# Reading the binding surface of RsfS, one design at a time

A tryptophan on a strand of the target sits at the heart of this site, with hydrophobic side chains and acidic groups around it. The target is ribosomal silencing factor RsfS from a Planctomycetota bacterium, and its partner is a 63-residue minibinder. All structures and outcomes here come from computer predictions, not measurements.

Target sequence: MTSFSSRDLALHTVRLALDKGGEDVRLLQLPKGNGVADFVVIVSGRSDRNVHAIVQGIYSFCKQHHVPRMPVEGESGWMLVDCIDVIVHAFDEEKRALYDIEHLWPLARQIAYDKELKTLVDPDKAIAE

Starting binder: MSEEELKEIFKGNEYLREAYEELEALKEKAKNPQFKKIIEMLMERIVEKAKKEKAKREKKEKQ

A model of the two together, with the target as the first chain:
């Protein structure tokens, strides 16, 4: 029994990326049956250390909440955490501009997450009623 | 694509050649199939970009 829908998981990864100081966070919903994931998140880190902190923070969240995930991968300037339904890519600004991976999926729908984040319940701080 | 074809495509475009070689090394290390797939797609885009830039230079030189 999963504790999150794929959309809620994606929103949590966006929240965590922002909380860790990530910038220019983009959330893409991929077409069904694409074979990659339900969502892709792309974020800029301010430094190599910040890129690492973002992906490690998301990995730790997934581990704590029993979300399936692959080991963190990547190197300086580009790292990823694959949480199966959601894949998060963190870049420094130079690598993000160079590789421009957000345009690898022309049929992806960009999700405006601002409103959804406001109603998202942080499972570590939730007060149930 | 052969090694010689890659050298010709990247001639005069060290920036793209270096990016391609970095991705190639990263692909060799990658274990996640989704990561490998993305790296391969990026390498293809860099080759296509290099071909377009080479064609632009050759067209400009003939004017």
């Amino acid at each position: 029994m999963t504790s999150f829908s794929s959309r809620d998981l994606a929103l949590h990864t966006v929240r965590l990326a922002l909380d860790k100081g990530g910038e220019d966070v983009r959330l893409l919903q991929l077409p069904k049956g694409n074979g990659v994931a339900d969502f892709v998140v792309i974020v800029s880190g301010r430094s190599d250390r910040n890129v690492h902190a973002i992906v490690q923070g998301i990995y730790s969240f997934c581990k704590q909440h029993h979300v399936p995930r692959m080991p963190v991968e990547g190197e300086s300037g580009w790292m990823l955490v694959d949480c199966i339904d959601v894949i998060v890519h963190a870049f420094d600004e130079e690598k993000r501009a160079l590789y421009d991976i957000e345009h690898l999926w022309p049929l992806a729908r960009q999700i405006a997450y601002d409103k959804e984040l406001k109603t998202l319940v942080d499972p570590d701080k939730a007060i149930a009623e | 694509m052969s090694e010689e074809e890659l050298k010709e495509i990247f001639k005069g475009n060290e920036y793209l050649r270096e990016a391609y070689e970095e991705l190639e090394a990263l692909k060799e290390k990658a274990k996640n199939p989704q990561f490998k797939k993305i790296i391969e797609m990026l390498m293809e885009r860099i080759v296509e970009k290099a071909k377009k830039e080479k064609a632009k230079r050759e067209k400009k030189e003939k004017q």

The binder meets the target with helix 2, helix 3 and the loop between them. Its L26, F35, I38, I39 and L42 gather around that tryptophan, target W78. Each new design is made from, and compared with, the best so far, called the working design.

## Around target W78 and Y99

Q: What is the expected affinity change with L23N and I38W?

A: A decrease, so neither change is kept. On helix 2, binder residue 23 trades packing against target Y99 for a hydrogen bond to it. On helix 3, the new tryptophan keeps target W78, leaves W105 and spreads over residues including V36, L80 and H89. Lost hydrophobic packing or added bulk could be responsible, and touching more of the target is no guarantee of improvement.

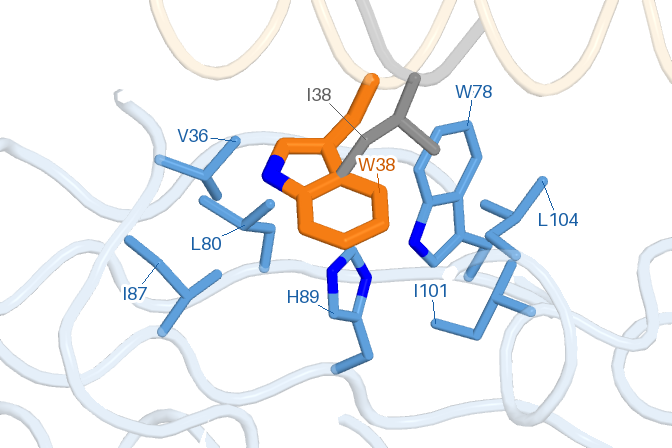
I38W, with the old side chain gray, the new one orange, and target residues including V36, W78, L80 and H89 blue. Each close-up shows one of several predicted models, with close polar atoms joined by dashes; the discussion ignores those that don't recur across predictions.

Q: Is predicted binding preserved with L23Y and M41F?

A: No, it is greatly reduced, and the starting design stays. Binder L23 and M41 originally rest against target Y99 and L104, respectively. Aromatic rings may be too bulky at one or both places, but the new complex cannot be modelled reliably enough to tell.

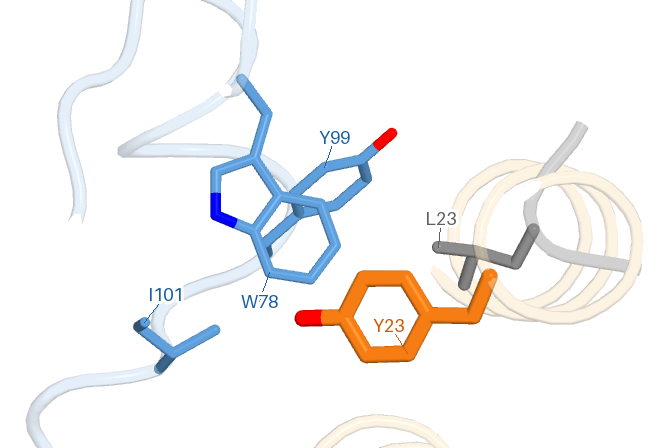
L23Y, shown with target W78, Y99 and I101.

Q: So if I introduce L23A, F35Y and L42M, does binding go down?

A: Yes, it is predicted to drop, and the changes are discarded. Alanine at binder position 23 hardly reaches target Y99. On helix 3, the tyrosine loses the phenylalanine's contact with target G74, and the methionine loses the leucine's contact with target L104. Any of these could contribute.

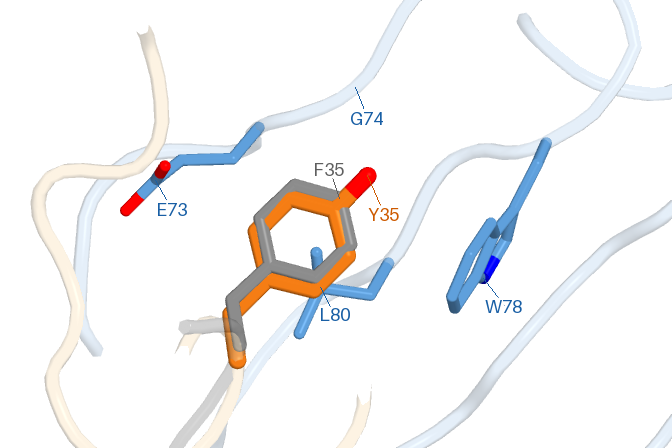
F35Y beside target E73, G74, W78 and L80.

## Helix 3 and the target's aspartates

Q: How would you characterise the binding outcome of Q34K with R45K?

A: Improved predicted binding, and this becomes the working design. Binder Q34 hydrogen-bonds to the backbone of target G35. The lysine instead bonds to the backbones of target V36 and I84 and forms a salt bridge with D82, while still lying against V36 and I87. Its flexible stem and charged tip seem suited to this mixed patch. Binder K45 keeps the arginine's links to target D100 but gives up Y99 and L104. The new contacts point to position 34, though neither change is tested alone.

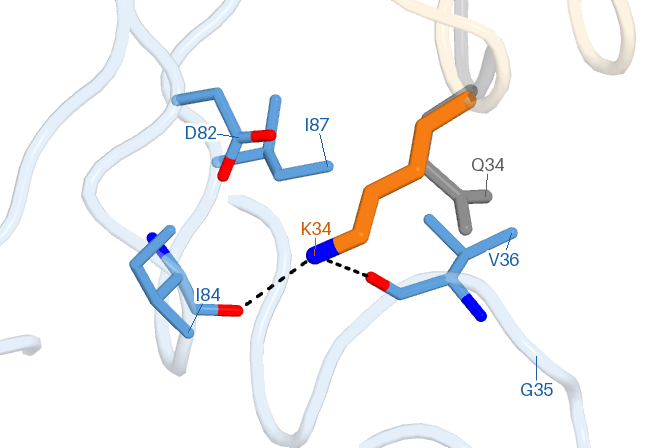
Q34K among target G35, V36, D82, I84 and I87.

## The binder's loop and helix 2

Q: Which word fits predicted binding with K31R and N32R: stronger or weaker?

A: Much weaker, so neither is adopted. Binder residue 31 keeps its backbone hydrogen bond to target E73. Binder N32 bonds to both target E73 and D82, whereas its replacement merely leans on M70 and E73. Losing that small polar anchor is a plausible cause.

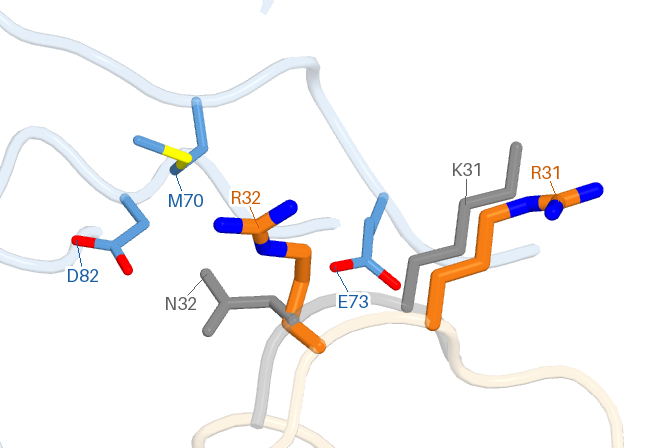
N32R and K31R near target M70, E73 and D82.

Q: If L26E, A30V and N32T were made, would you call the result a stronger or weaker binder?

A: Far weaker, by prediction, and the working design stands. Binder L26 nestles against target E75 and W78, but glutamate loses that packing and brings a negative charge close to E75. Binder T32 bonds to target E73 but no longer to D82, while binder residue 30 only grazes the target either way. Charge repulsion, lost packing and the missing bond may all matter.

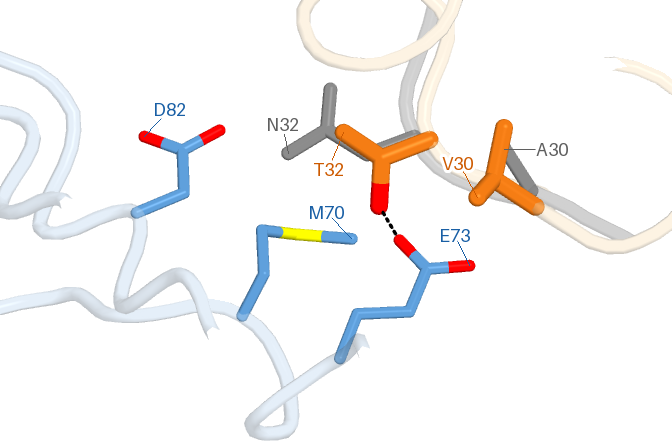
N32T and A30V with target M70, E73 and D82.

Q: What affinity change is expected from A19T and K31E?

A: None to speak of, and they are not carried forward. On helix 2, threonine adds target Y99 to alanine's contact with L98. Binder residue 31 bonds to target E73 through its backbone, which may explain why reversing its charge is tolerated. Binder K45 also loses its links to target D100, with no evident net cost.

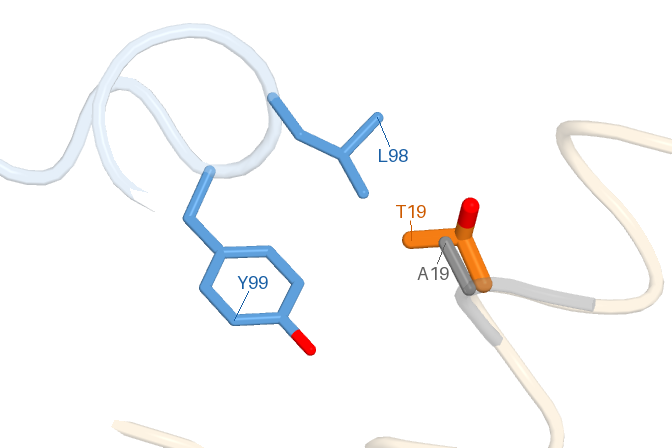
A19T beside target L98 and Y99.

## Along helix 3

Q: Is predicted binding preserved with K34I and K37R?

A: Yes, essentially, and the working design keeps both lysines. Binder I34 still sits against target V36 and I87 but has no salt bridge or hydrogen bonds. Binder R37 retains the bond to the backbone of target N34 and loses contact with V36. The polar contacts of binder K34 thus look dispensable, at least alongside K37R.

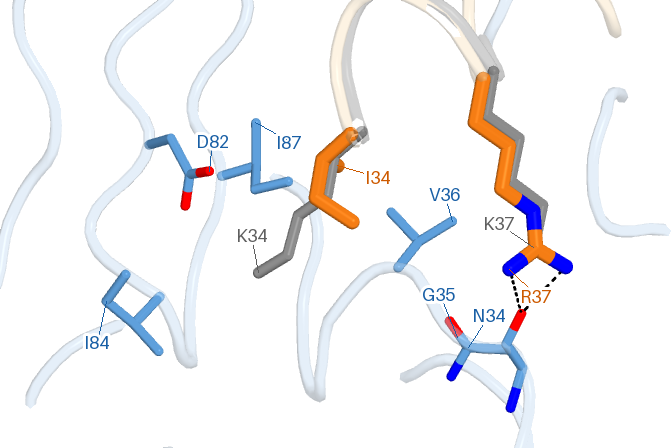
K34I and K37R with target N34, V36, D82, I84 and I87.

Q: If I introduce K37V and V47I, does binding go down?

A: No, it is predicted to hold steady, and neither change is retained. Valine at binder position 37 gives up the lysine's contacts with target N34 and V36, suggesting that they add little. Binder residue 47 has no lasting contact in either form.

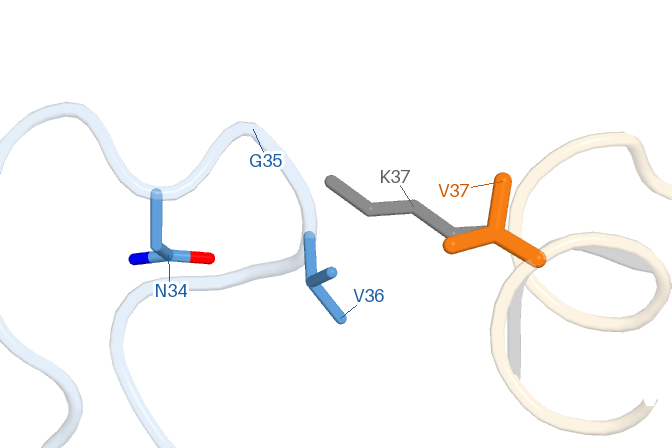
K37V near target N34, G35 and V36.

Q: How would you describe binding after K34M, F35N and M41W?

A: Severely impaired in the prediction, so all three are dropped. In the working design, binder K34 reaches target D82, binder F35 covers target E73, G74, W78 and L80, and binder M41 meets target L104. Swapping the phenyl ring for a small polar amide is a reasonable suspect, but the new design's placement is too uncertain for contacts to settle it.

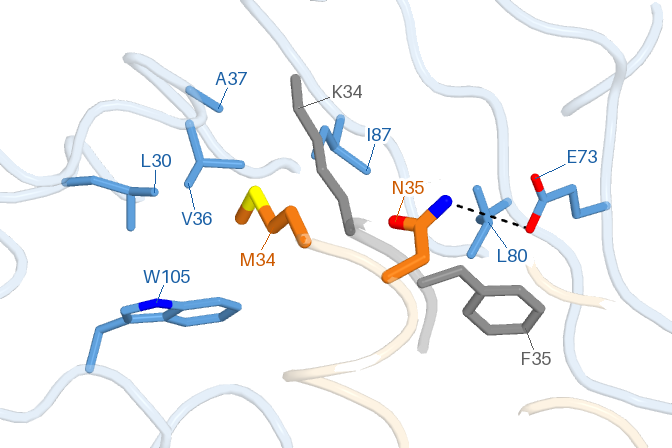
K34M and F35N with target residues including V36, E73, L80 and I87.

Q: Stronger or weaker: which describes predicted binding with M1P, I9A and L42V?

A: Stronger, and all three enter the working design. Binder positions 1, at the chain's start, and 9, in helix 1, make no consistent target contact. Binder L42 touches target W78, Y99, I101 and L104, while valine keeps only Y99. Meanwhile binder K45 gains target L104, and binder I46 gains target L98. The smaller side chain may let helix 3 settle differently, although the other two changes could act indirectly.

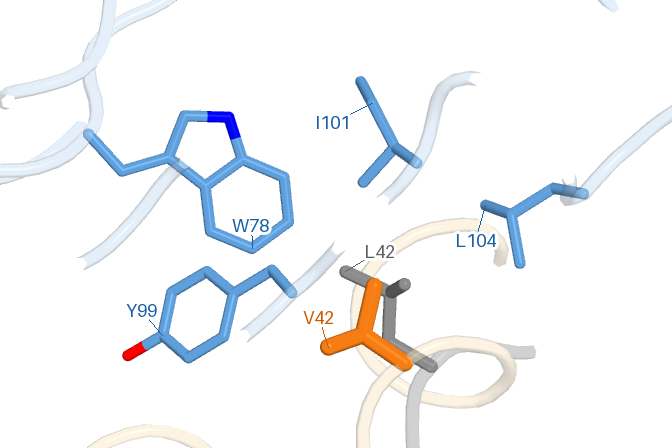
L42V among target W78, Y99, I101 and L104.

## The rim and the patch around target E73

Q: With A19T and E44P, would you expect a stronger or weaker binder?

A: Neither; predicted binding is comparable, and the working design is unchanged. Binder A19 now only brushes target L98 and Y99, and threonine restores packing with L98. Binder residue 44 has no regular target partner. Proline usually strains a helix, and neighbouring K45 does lose its hydrogen bond to target D100, yet no net penalty appears.

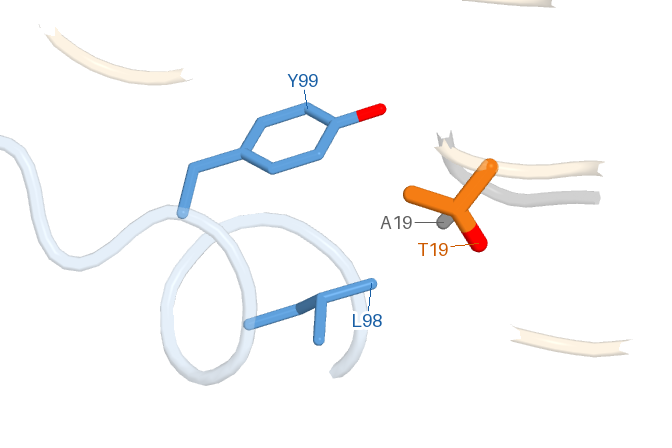
A19T, shown with target L98 and Y99.

Q: What is the expected affinity change with K27F and K31E?

A: Nothing appreciable, so both are left behind. Binder residue 27, on helix 2, has no settled contact as either lysine or phenylalanine. Binder E31 brings a like charge near target E73, but its backbone hydrogen bond survives, and any repulsion seems tolerable here.

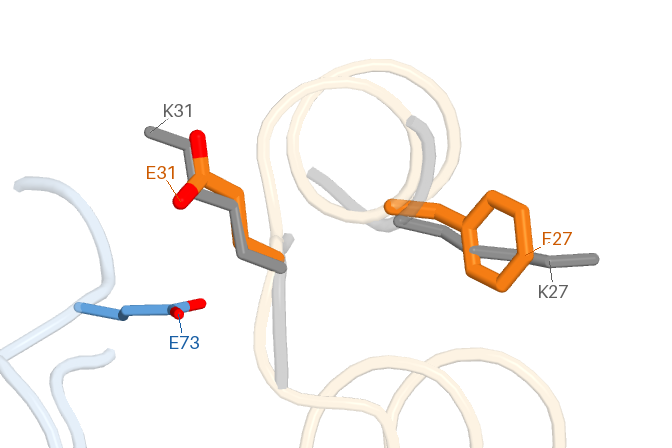
K31E and K27F with target E73.

Q: Is predicted binding preserved with L26I, F35L and K49Q?

A: No, it is reduced, and the changes are set aside. Binder L26 lies against target G74, E75 and W78, whereas isoleucine only skims W78 and Y99. Binder L35 loses the ring's contact with target G74, and binder residue 49 loses a marginal touch on target L98. The first two changes both keep hydrophobic character, so shape probably matters too.

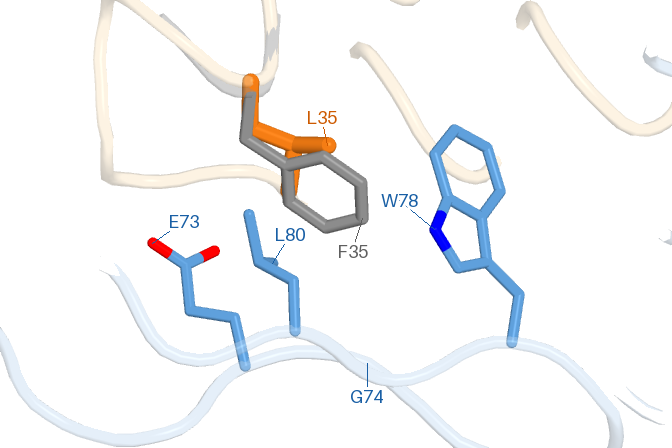
F35L beside target E73, G74, W78 and L80.

Q: So if I introduce A30S, K31E and E40Q, does binding go down?

A: No, modelled binding stays level, and the working design remains. In the binder's loop, serine turns a faint contact with target E73 into a hydrogen bond, and residue 31 keeps its backbone bond. Binder residue 40 has no persistent contact. The added bond may do little more than replace one with water.

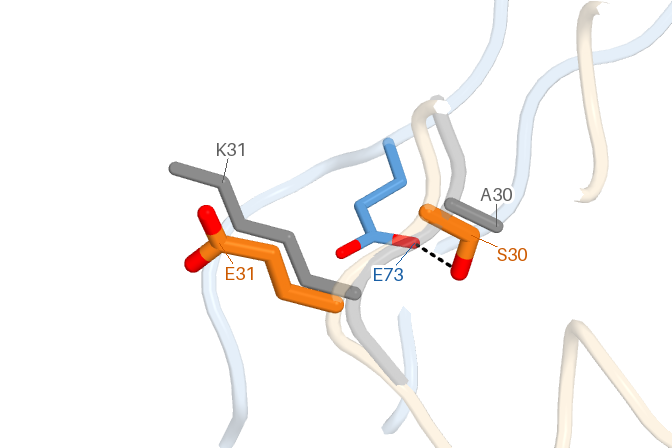
K31E and A30S near target E73.

## Across target L98, Y99 and W78

Q: How would you characterise binding with E18K, A19T and A30S?

A: Unchanged in the prediction, so none is taken up. Binder T19 again firms up contact with target L98, and binder S30 again bonds to target E73. Binder residue 18 has no stable partner before or after, but the salt bridge from binder E22 to target K95 disappears. These differences may be minor or may cancel.

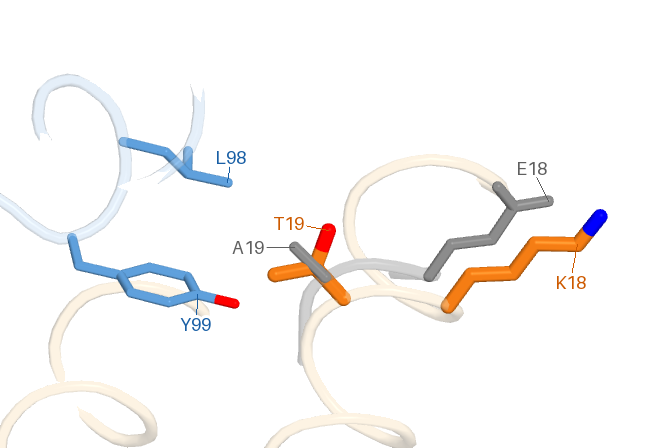
A19T and E18K with target L98 and Y99.

Q: Which word suits predicted binding with L23I and M41V: stronger or weaker?

A: Neither; it is about equal, and the working design is retained. Like the leucine it replaces, binder I23 contacts target W78 and Y99, and binder V41 still reaches target L104. Both positions appear to accept another aliphatic side chain of moderate size.

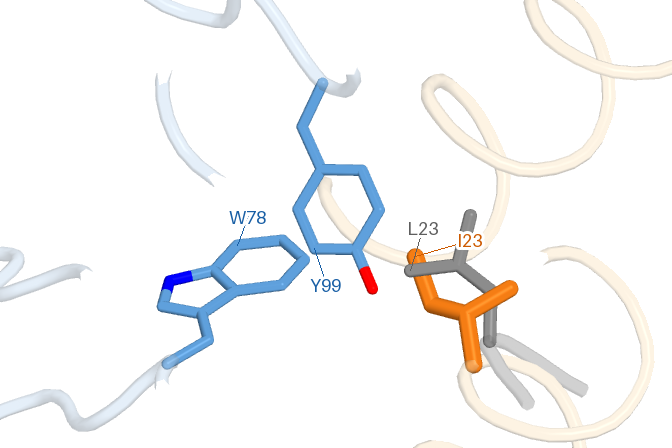
L23I beside target W78 and Y99.

Q: If K31R and V42L were made, would the binder be stronger or weaker?

A: Weaker, the prediction says, so K31 and V42 stay in the binder. Leucine adds target W78 and L104 to valine's contact with Y99, while arginine keeps the backbone bond to target E73. Together with the earlier gain involving L42V, this suggests that valine fits better despite touching less. Still, K31R appears only in designs that lose ground and may share the blame.

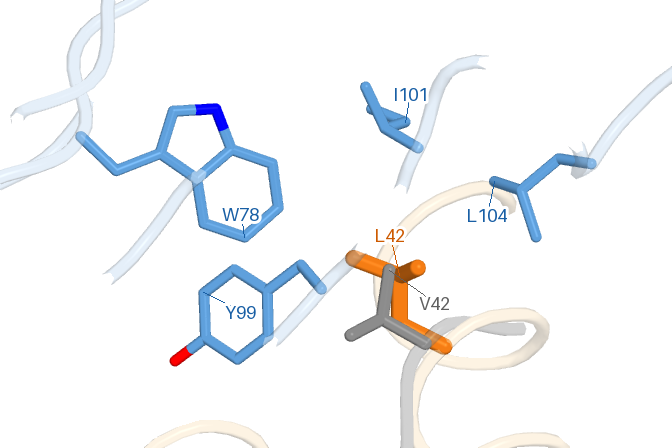
V42L among target W78, Y99, I101 and L104.

Q: What affinity change is expected from L23Y, F35M and K49I?

A: A large decrease, and none is kept. In the working design, binder L23 and F35 both press on target W78, while binder K49 scarcely meets target L98. No dependable arrangement emerges for the new complex, so its contacts offer no explanation. L23Y does recur from another steep loss, again with other changes alongside it.

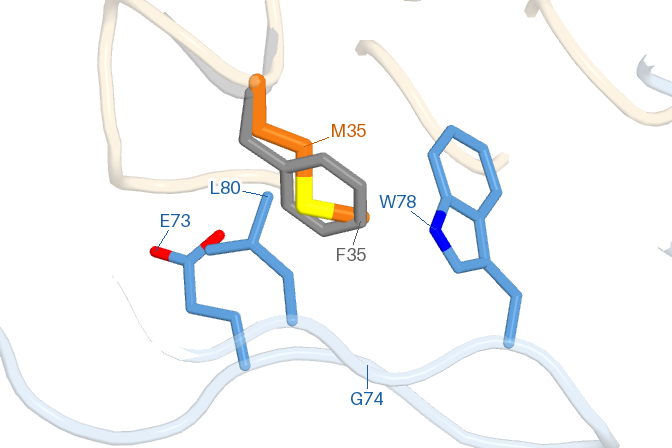
F35M with target E73, G74, W78 and L80.

## The whole interface

The best design overall carries M1P, I9A, Q34K, L42V and R45K. It is predicted to bind far better than the start, and its interface is modelled with confidence.

Final binder: PSEEELKEAFKGNEYLREAYEELEALKEKAKNPKFKKIIEMVMEKIVEKAKKEKAKREKKEKQ

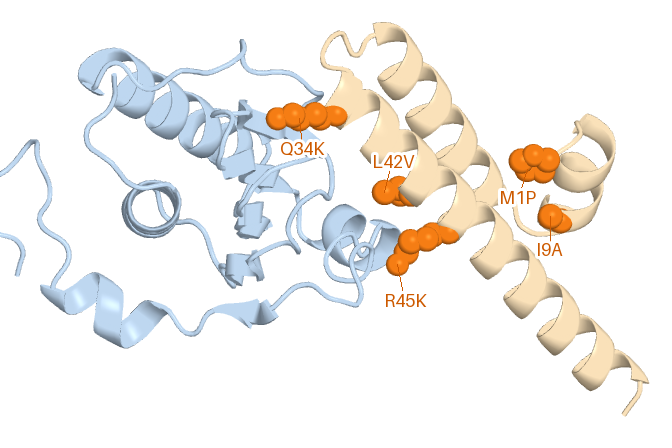
The whole final complex, with the target pale blue, the binder pale orange and the side chains that differ from the start as orange spheres.

The predictions favor a closely fitted hydrophobic cluster around target W78, supplied by binder L23, L26, F35, I38 and I39. Keep phenylalanine at 35, leucine at 26 and isoleucine at 38, since every design that replaces one of them fares worse, though always with accompanying changes. Leucine or isoleucine suits binder position 23, methionine or valine at 41 covers target L104, and compact valine appears preferable at 42, against target Y99.

Around that core, the predictions favor binder N32, which bonds to target E73 and D82, and the lysine pair at binder positions 34 and 45, facing target D82 and D100. Neither lysine's salt bridge appears essential, and isoleucine at 34, which keeps the packing with target V36 and I87, is tolerated. Binder positions 19 and 37 also allow some variety, and extra contacts at the rim bring no clear gain.

The changes to avoid in the binder, as far as these combined designs can tell, are aromatic residues at 23, 38 or 41, alanine or asparagine at 23, a negative charge at 26 beside target E75, replacements at 32 that lose the bond to target D82, and possibly arginine at 31. On this surface, the predictions favor side chains that fit over side chains that simply touch more.